# A Two-Helix Minibinder Against a Bet v I/Major Latex Protein Domain

A single methionine stands among the glycines and alanines of the target's long final helix, a flexible, hydrophobic side chain on an otherwise low-lying surface. The target is a Bet v I/Major latex protein domain-containing protein from Oryzeae, and the sequence shown may be only one domain of it. All structures and binding effects described here are computed, not measured.

Target sequence: MAPVCISDERAVAVSAERLWKVILDAPAMAKVCAGLVDAVEVEGDGGPGTINTLKLNPAAEAGSIYKTRLVARDDASHTLKSEVLEAQSKVGKKLKSHSLESKLEAAGDGACVARLRVECELEEDGGALSPEQEKAIAGGYFGMLGMIEAYLVAHPEEYA

Starting 64-residue binder: SKSLEELFYRLFKRFMRELAEEVDRRAREGASERSLFDFLRRFVRAFLSFLKGFLDFFFFVFSD

Predicted starting complex, target first:
């Protein structure tokens, strides 16, 4: 049984530094992603080992929890690696293991590229993910990124 | 479910309110037309990125 890898990237209309600051401020997601993220619980100091729990609006999925443990944080390269401890989405329930690596690369004044790499192992009887399932996994991450981007664009004084 | 449509509507209203408030603030501060257009373009792009991502996610979740 071999891991499946999903990689994708998006241009983001805010600097890597601003985006880095806000994604490290996990409690702020209840404000930044208001309407989708109802609450955030943090266990740790923001370094490796920190556990973040996002409690999502039930309308998105009933009883939805998204919980991660930070595995690695490199401020110099704007790289985060997290292990997903709990993801209650339809596709997430098919996964035996699930990890996320994100990297922000500067792309000129006031912009960056966010690169996403998801590694996951399917349950023993699982086959390959369908293209629709891969889009759904990536869509959840990049959908939230869009909310964060819109917030930062509309609040230029925050995380400056 | 019908509650998903209500969620999208509330998020849309929030996006539109934030856009309007920031446009108004920039206008009060004397922002140039170019600066305001650049803001609008960036905000609309962010919104479309959100919309695409969540449509990809929710289409799968709600396809039985």
């Amino acid at each position: 049984m071999a891991p499946v890898c999903i990689s994708d990237e998006r241009a983001v209309a805010v600097s890597a530094e601003r985006l880095w600051k806000v994604i490290l401020d996990a409690p702020a997601m209840a404000k930044v992603c208001a309407g989708l993220v109802d609450a955030v619980e943090v266990e740790g100091d923001g370094g490796p080992g920190t556990i973040n729990t996002l409690k999502l609006n039930p309308a998105a999925e009933a009883g939805s929890i998204y919980k991660t443990r930070l595995v690695a944080r490199d401020d110099a390269s704007h790289t985060l690696k997290s292990e997903v401890l709990e993801a209650q989405s339809k596709v997430g329930k098919k996964l035996k293991s699930h990890s996320l690596e994100s990297k922000l690369e500067a792309a000129g004044d006031g912009a960056c590229v966010a690169r996403l790499r998801v590694e996951c192992e399917l349950e023993e009887d699982g086959g390959a993910l369908s293209p629709e399932q891969e889009k759904a996994i990536a869509g959840g991450y990049f959908g939230m990124l869009g909310m964060i981007e819109a917030y930062l664009v509309a609040h230029p004084e925050e995380y400056a | 479910s019908k509650s998903l449509e209500e969620l999208f509507y509330r998020l849309f209203k929030r996006f539109m309110r934030e856009l309007a408030e920031e446009v108004d603030r920039r206008a009060r501060e004397g922002a140039s037309e170019r600066s305001l257009f650049d803001f609008l373009r960036r905000f609309v792009r962010a919104f479309l990125s959100f919309l695409k991502g969540f449509l990809d996610f929710f289409f799968f979740v709600f396809s039985d």

The methionine is target M147. Binder F15, in helix 1, and F50, in helix 2, both pack against it, while the ends of the binder reach neighbouring loops and a strand. Each step mutates the current lead, initially the starting design, and is compared with it.

## Along the target's long helix

Step 1 combines E22Y, F43I, D56Y and F57E. In helix 1, E22 rests on target A154 and P156. In helix 2, F43 covers target A150, V153 and A154, D56 lies against target K135, and F57 touches target S89 and G140. Predicted affinity decreases sharply, and no reliable complex emerges. Removing two aromatic rings from the interface could be responsible, but the mutations cannot be separated.

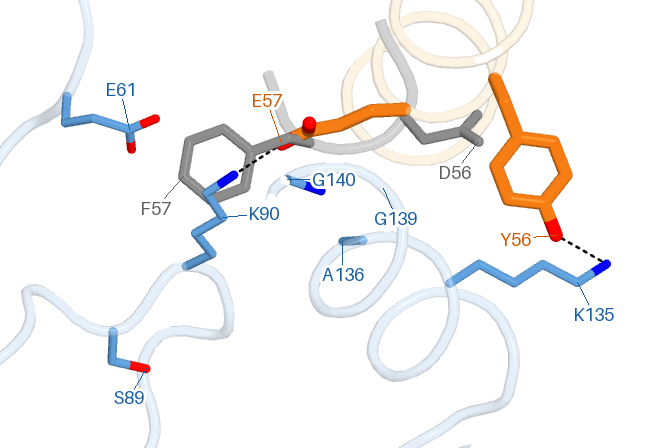
Binder F57E and D56Y near target S89, K135 and G140, with old side chains in gray, new ones in orange and target residues in blue. Each close-up shows one of several predicted models, with close polar atoms joined by dashes; a bond that most other predictions lack is treated as absent in the text.

Step 2 pairs F43L, on the same alanine and valine patch, with R45H, where the helix 2 arginine only grazes target A13. This variant is predicted to bind far worse, and its placement is uncertain. Leucine keeps the hydrophobicity of phenylalanine but lacks its broad face, which may matter on so shallow a surface.

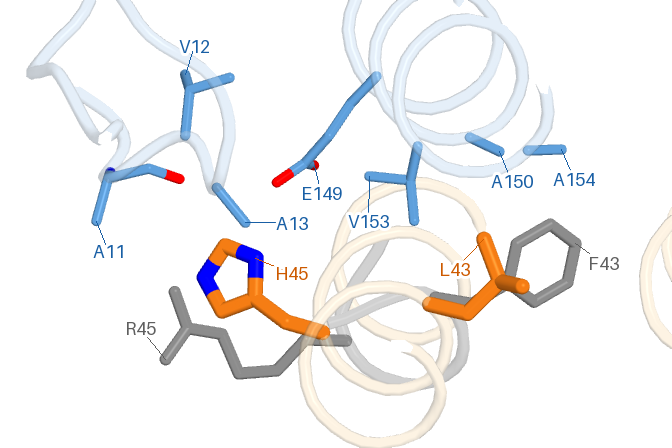
Binder R45H and F43L with target A13, A150, V153 and A154.

Step 3 introduces F15Y, E18Q, E22D and R45P. F15 sits on target M147 and A150, and E18 brushes target Y151, A154 and H155, just short of E22's contact with target A154 and P156. R45 is at the margin by target A13. The set is expected to reduce affinity greatly, leaving no dependable binding geometry. A proline within helix 2 and a hydroxyl beside the methionine are both plausible liabilities.

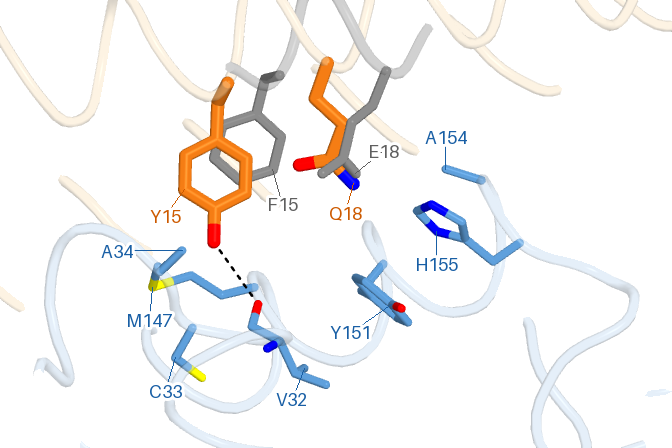
Binder F15Y and E18Q near target M147, Y151, A154 and H155.

In step 4, S3V replaces a helix 1 serine that touches target A59, and F54L replaces a helix 2 ring that packs against target L36. The result is expected to be a much weaker binder. The model cannot place it with confidence, so lost hydrophobic reach at position 54 is only a possible cause.

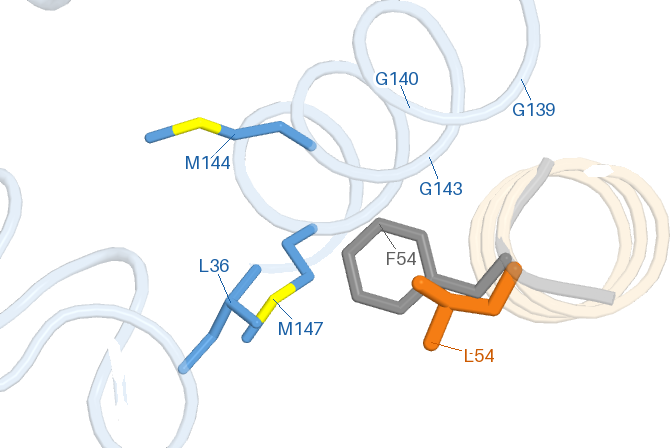
Binder F54L with target L36, G143 and M147.

Step 5 alters helix 2 with S49R, D56S, F57L and F62L. S49 lies loosely over target F142, G143, G146 and E149, and F62 skims target A59 and A60. D56 meets target K135, while F57 meets target S89 and G140. These mutations are predicted to diminish binding severely. R49 gains a salt bridge to target E149 and a hydrogen bond to the backbone of target A11, but approaches the like charge of target R10. S56 hardly reaches the target, L57 and L62 make no stable contact, and binder F58 leaves target A60. The new polar bonds apparently cannot make up for the lost packing.

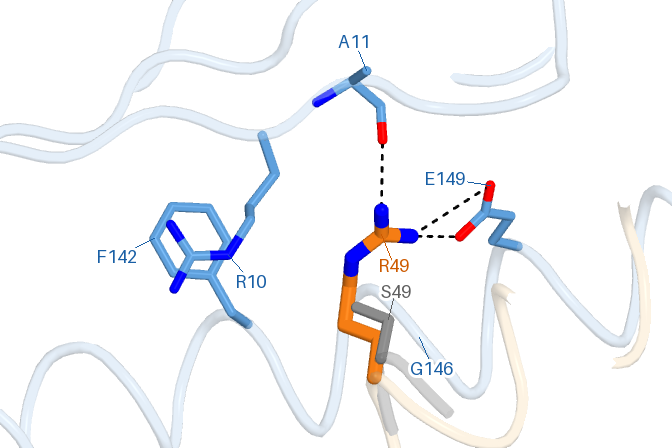
Binder S49R among target R10, A11, G146 and E149.

Step 6 tests G53N, where the glycine of helix 2 lightly faces target G139, G140 and G143. Predicted affinity decreases. The asparagine hydrogen-bonds to target R10 and packs on target G139 and F142, while binder F57 loses target S89. Opposing glycines let helices approach closely, so even a side chain that makes bonds may act as a wedge.

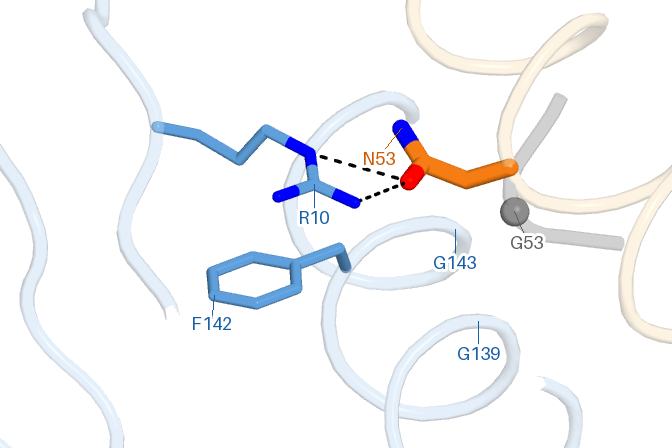
Binder G53N beside target R10, G139, F142 and G143.

## The aromatic face of helix 2

Step 7 makes F60Y near the end of helix 2, where the phenylalanine lies against target V91, Q133 and A136. The mutation is predicted to boost binding, and the variant becomes the current lead. Y60 keeps those contacts, extends to target K90 and E132, and hydrogen-bonds to target K94 and Q133, with a backbone hydrogen bond to K90 as well. Binder F57 also gains target A136. Tyrosine probably suits this spot because it offers a ring to the nonpolar floor and a hydroxyl to the polar rim.

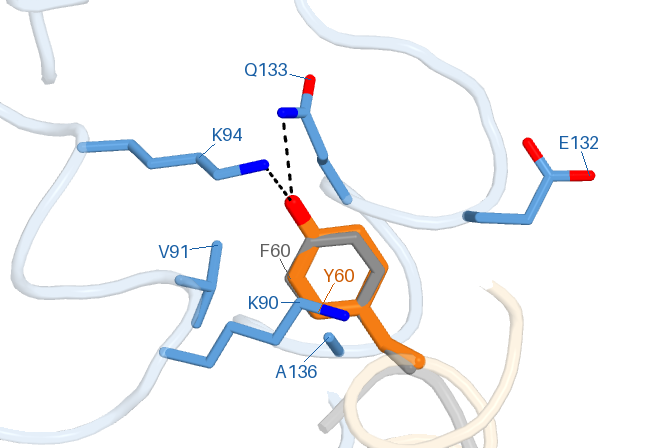
Binder F60Y with target K90, V91, K94, E132, Q133 and A136.

Step 8 applies F43L alone, exchanging the ring over target A150, V153 and A154. The variant is predicted to bind much worse and has no trustworthy docked position. This mutation could therefore account for step 2 by itself. Small target side chains seem to need a wide, flat partner, which branched leucine does not supply.

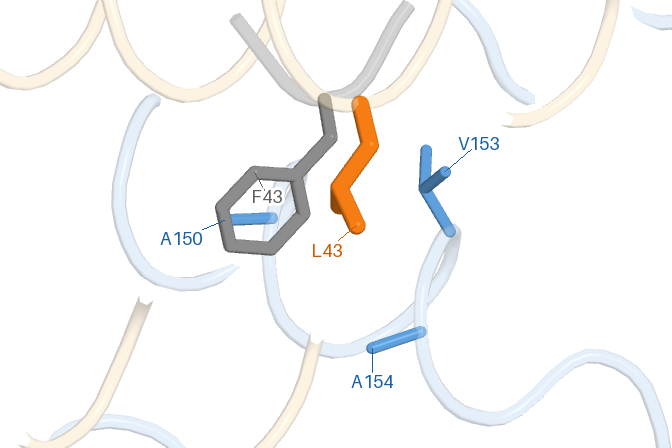
Binder F43L opposite target A150, V153 and A154.

In step 9, F58L changes the helix 2 residue resting on target loop residue A60. It is expected to reduce affinity. L58 finds no lasting contact, binder F57 loses target S89 and A136, and the salt bridge from binder D64 to target K90 disappears. The ring at 58 may help seat this whole end of the binder.

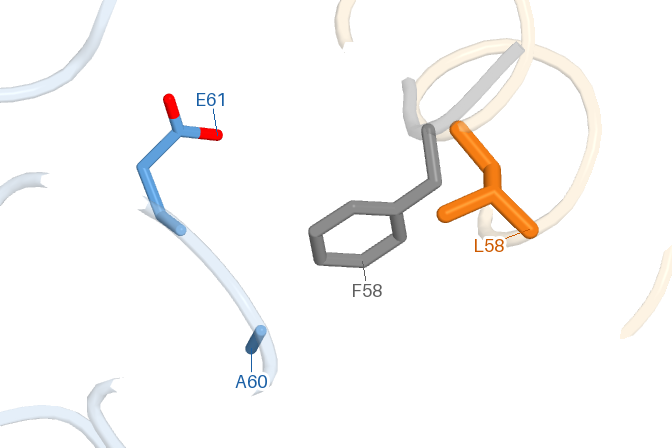
Binder F58L next to target A60 and E61.

Step 10 brings together L7F, R14F, D56S and F58M. In helix 1, L7 packs on target N57, A59 and A60, and R14 hydrogen-bonds to the backbone of target K31, V32 and A34. D56 and F58 touch target K135 and A60, respectively. Predicted affinity decreases steeply. F7 adds target L36 and M58 retains target A60, but F14 merely rests on target A34, S56 gives up target K135, and binder Y60 loses its bond to target K94. Leaving the target backbone without arginine's hydrogen bonds is a likely cost, though it is not isolated.

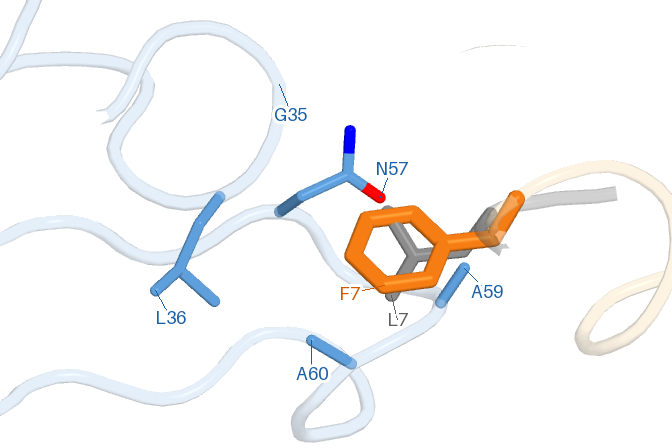
Binder L7F near target L36, N57, A59 and A60.

Step 11 combines F39Y and F57L. F39, early in helix 2, contacts target V153 and A154, while F57 spans target S89, A136 and G140. The pair is expected to give a far weaker binder, for which no convincing complex is obtained. F57L also appears in step 5, which casts suspicion on losing that ring without clearing F39Y.

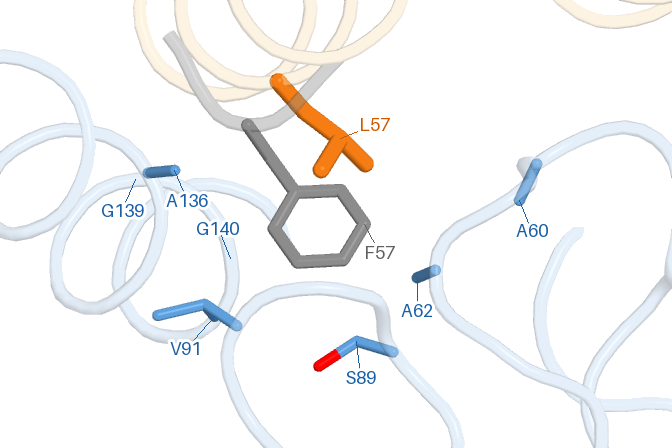
Binder F57L with target S89, A136 and G140.

Step 12 introduces F43Y, over target A150, V153 and A154, and F57Y, over target S89, A136 and G140. The variant is predicted to bind better and takes over as the current lead. Y43 preserves the earlier packing, and Y57 stays on target A136 while hydrogen-bonding to target E61. Elsewhere, binder E18 settles on target A154 and H155, and binder R45 bonds to the backbone of target A11, although binder R14 loses some backbone bonds. Keeping both rings while adding a polar partner is a reasonable explanation, but neither mutation can be credited alone.

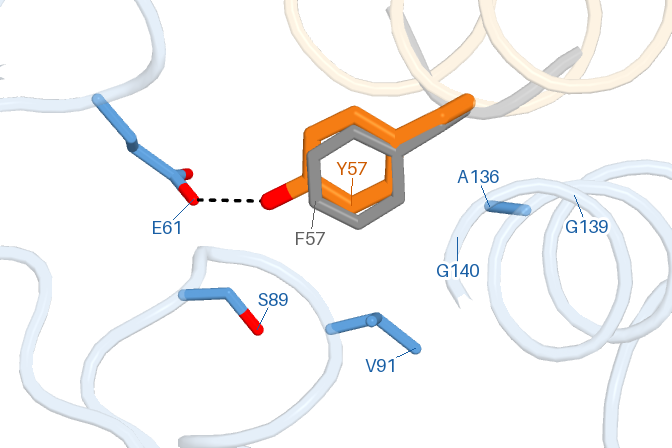
Binder F57Y near target E61, A136 and G140.

## Helix 1 and the flanks of the site

Step 13 pairs E18L, at the contact with target A154 and H155, with Y43E, on target A150, V153 and A154. It is predicted to diminish binding greatly, and the binder's position becomes unreliable. Glutamate at 43 removes the ring and offers a charge to a nonpolar patch, making it the likelier cause.

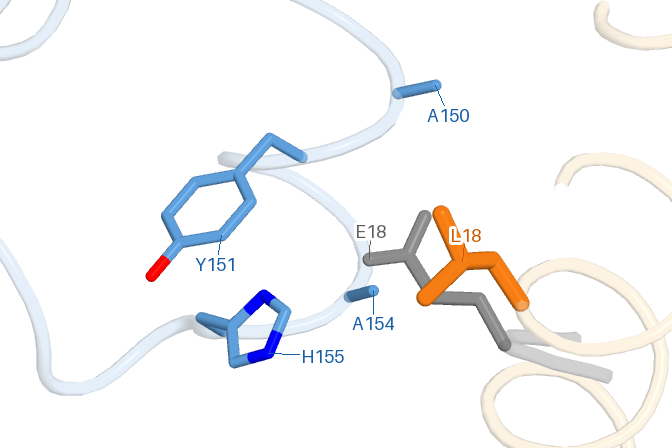
Binder E18L beside target Y151, A154 and H155.

Step 14 makes L11M in helix 1, where leucine packs against target G35. Predicted affinity decreases. The methionine contacts target M147 instead, and binder E18 loses target H155. Compact leucine may fit the glycine-containing loop better than a longer, more flexible chain does.

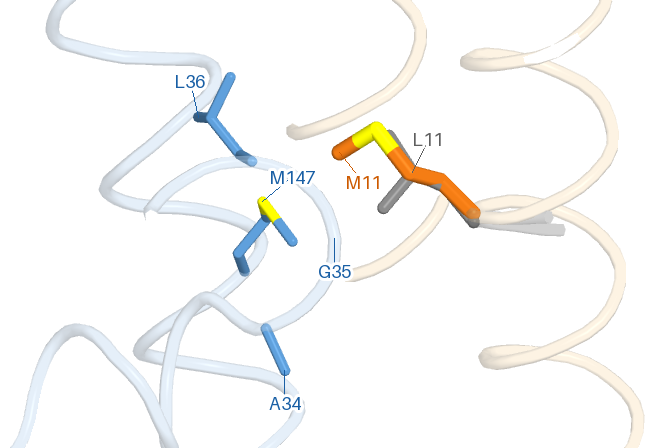
Binder L11M with target G35, L36 and M147.

Step 15 combines S3R, E18L, R45E and S49T. S3 now only grazes target A59, and E18 lies on target A154 and H155. R45 bonds to the backbone of target A11 and forms a salt bridge with target E149, while S49 hovers near target G146. The combination is expected to enhance affinity, and all four mutations pass into the current lead. R3 hydrogen-bonds to the backbone of target P58 and A59, T49 packs on target G146, and binder R14 recovers its bonds to target K31 and A34. These gains may outweigh the lost R45 interactions, since L18 and E45 scarcely touch the target. The presence of E18L here also points to Y43E as the problem in step 13.

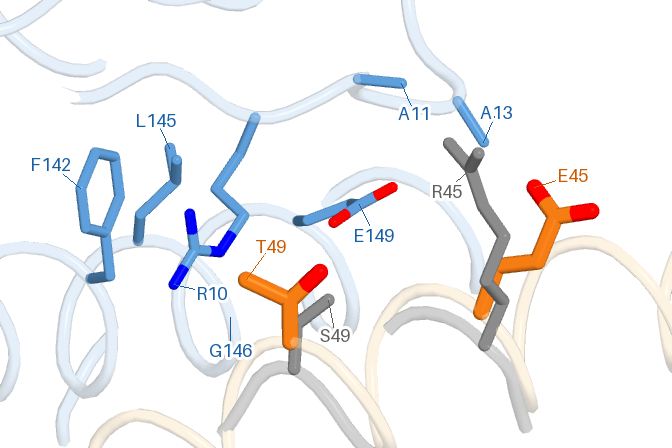
Binder S49T and R45E near target A11, A13, G146 and E149.

Step 16 introduces L7K, F15Y, E22I and S63K. L7 touches target A60, F15 covers target M147 and A150, E22 meets target A154, and S63, in the tail, brushes target K90. The variant is predicted to bind far worse, with no credible placement. F15Y recurs from step 3, so its hydroxyl may be unwelcome, but a lysine in a hydrophobic contact and another beside target K90 could also contribute.

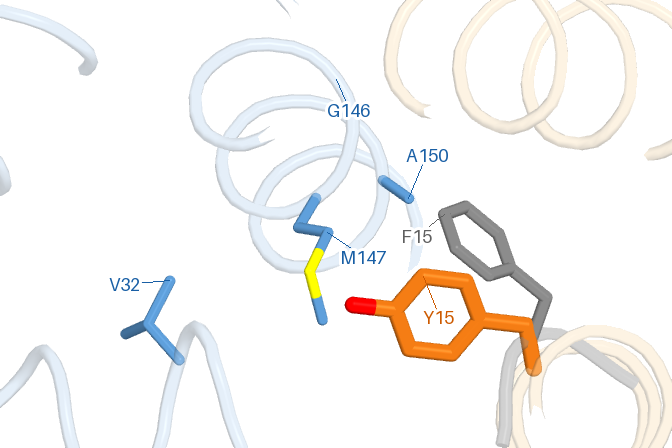
Binder F15Y near target V32, M147 and A150, with the variant laid onto the earlier design's pose.

Step 17 makes R3G, L7V, F39A and Y60F. R3 bonds to the backbone of target P58 and A59, L7 and F39 pack on target A60 and V153, respectively, and Y60 hydrogen-bonds to target Q133. A much weaker binder is expected, and the modelled arrangement is uncertain. Every mutation removes atoms from a contact, so the loss may be cumulative. Y60F also reverses the favorable change of step 7.

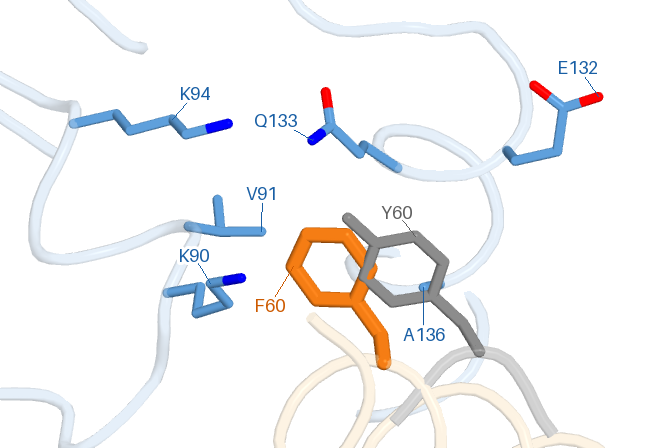
Binder Y60F among target V91, K94, Q133 and A136.

## The outer edges of helix 2

In step 18, K52E reverses a positive charge lying close to target R10. Predicted affinity is essentially unchanged, and the current lead stays. E52 forms a salt bridge with target R10, while binder R3 loses its bond to target A59 and binder L7 gains contact there. An ion pair at the edge may gain little over the same charges in water.

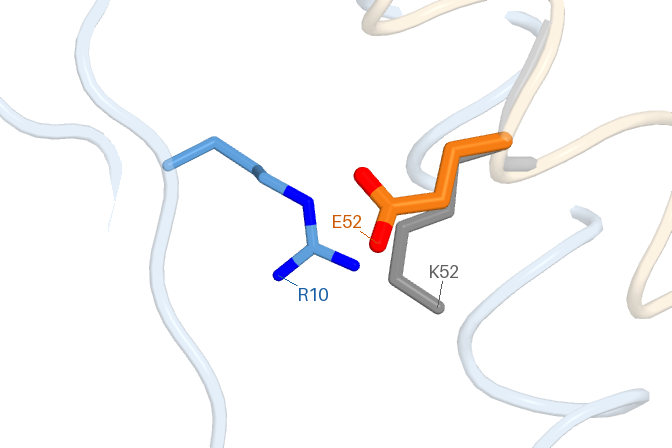
Binder K52E and target R10.

Step 19 tests F62L, where the ring only skims target A60. The variant is predicted to bind about as well as the current lead and is not carried forward. L62 has no persistent target contact, and binder R3 loses its backbone bonds to target P58 and A59. Neither seems to matter much, suggesting that F62L contributed little to step 5 and that R3 need not explain step 15.

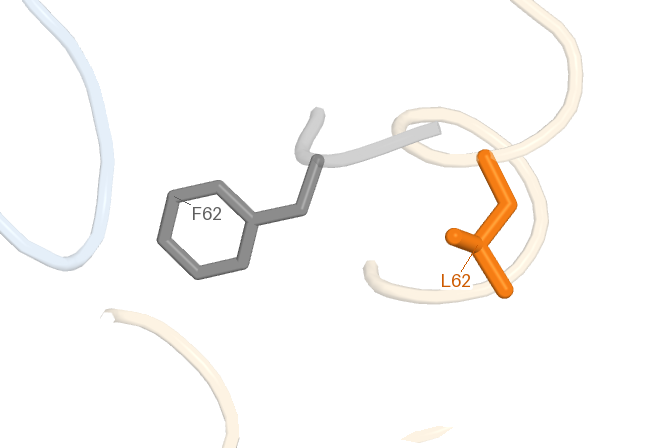
Binder F62L, with the old binder laid onto the new pose and no target residue close enough to draw.

## What the target asks of a binder

The best design overall comes from step 15 and carries S3R, E18L, F43Y, R45E, S49T, F57Y and F60Y. It is predicted to bind far better than the starting design, with a confidently modelled interface.

Final sequence: SKRLEELFYRLFKRFMRLLAEEVDRRAREGASERSLFDFLRRYVEAFLTFLKGFLDYFFYVFSD

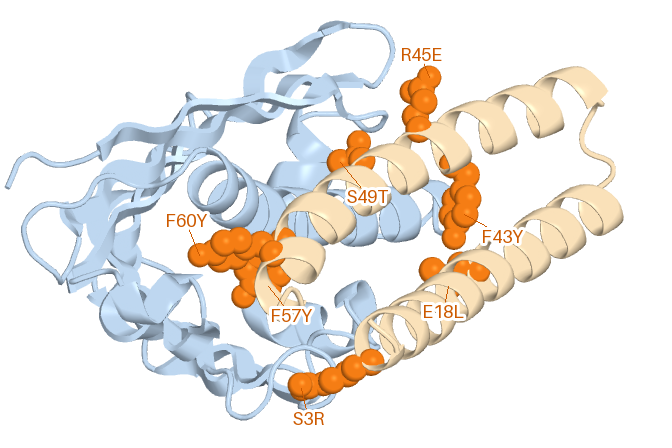
The final complex, with the target pale blue, the binder pale orange and side chains that differ from the start shown as orange spheres.

The predictions favor broad aromatic side chains over this target's small residues. The clearest cases are phenylalanine or tyrosine at binder position 43, across target A150, V153 and A154, and phenylalanine at 58, against target A60. Tyrosine is favored at 60 and probably at 57, where hydroxyls can reach polar partners such as target Q133 and E61. Leucine is preferred to methionine at 11, and glycine to asparagine at 53, where space appears tight.

Evidence from combined mutations, which is less certain, supports keeping binder F15, F39 and F54 for packing, L7 on the target loop, R14 for backbone hydrogen bonds, and a small residue such as threonine at 49. Binder F50 packs on target M147 but is untested. Positions 52 and 62 tolerate the changes tried.

The predictions argue against shrinking the contacting rings, placing charge on the nonpolar patches, and crowding the target's glycines. An added hydrogen bond or salt bridge appears useful only when the close packing around it survives.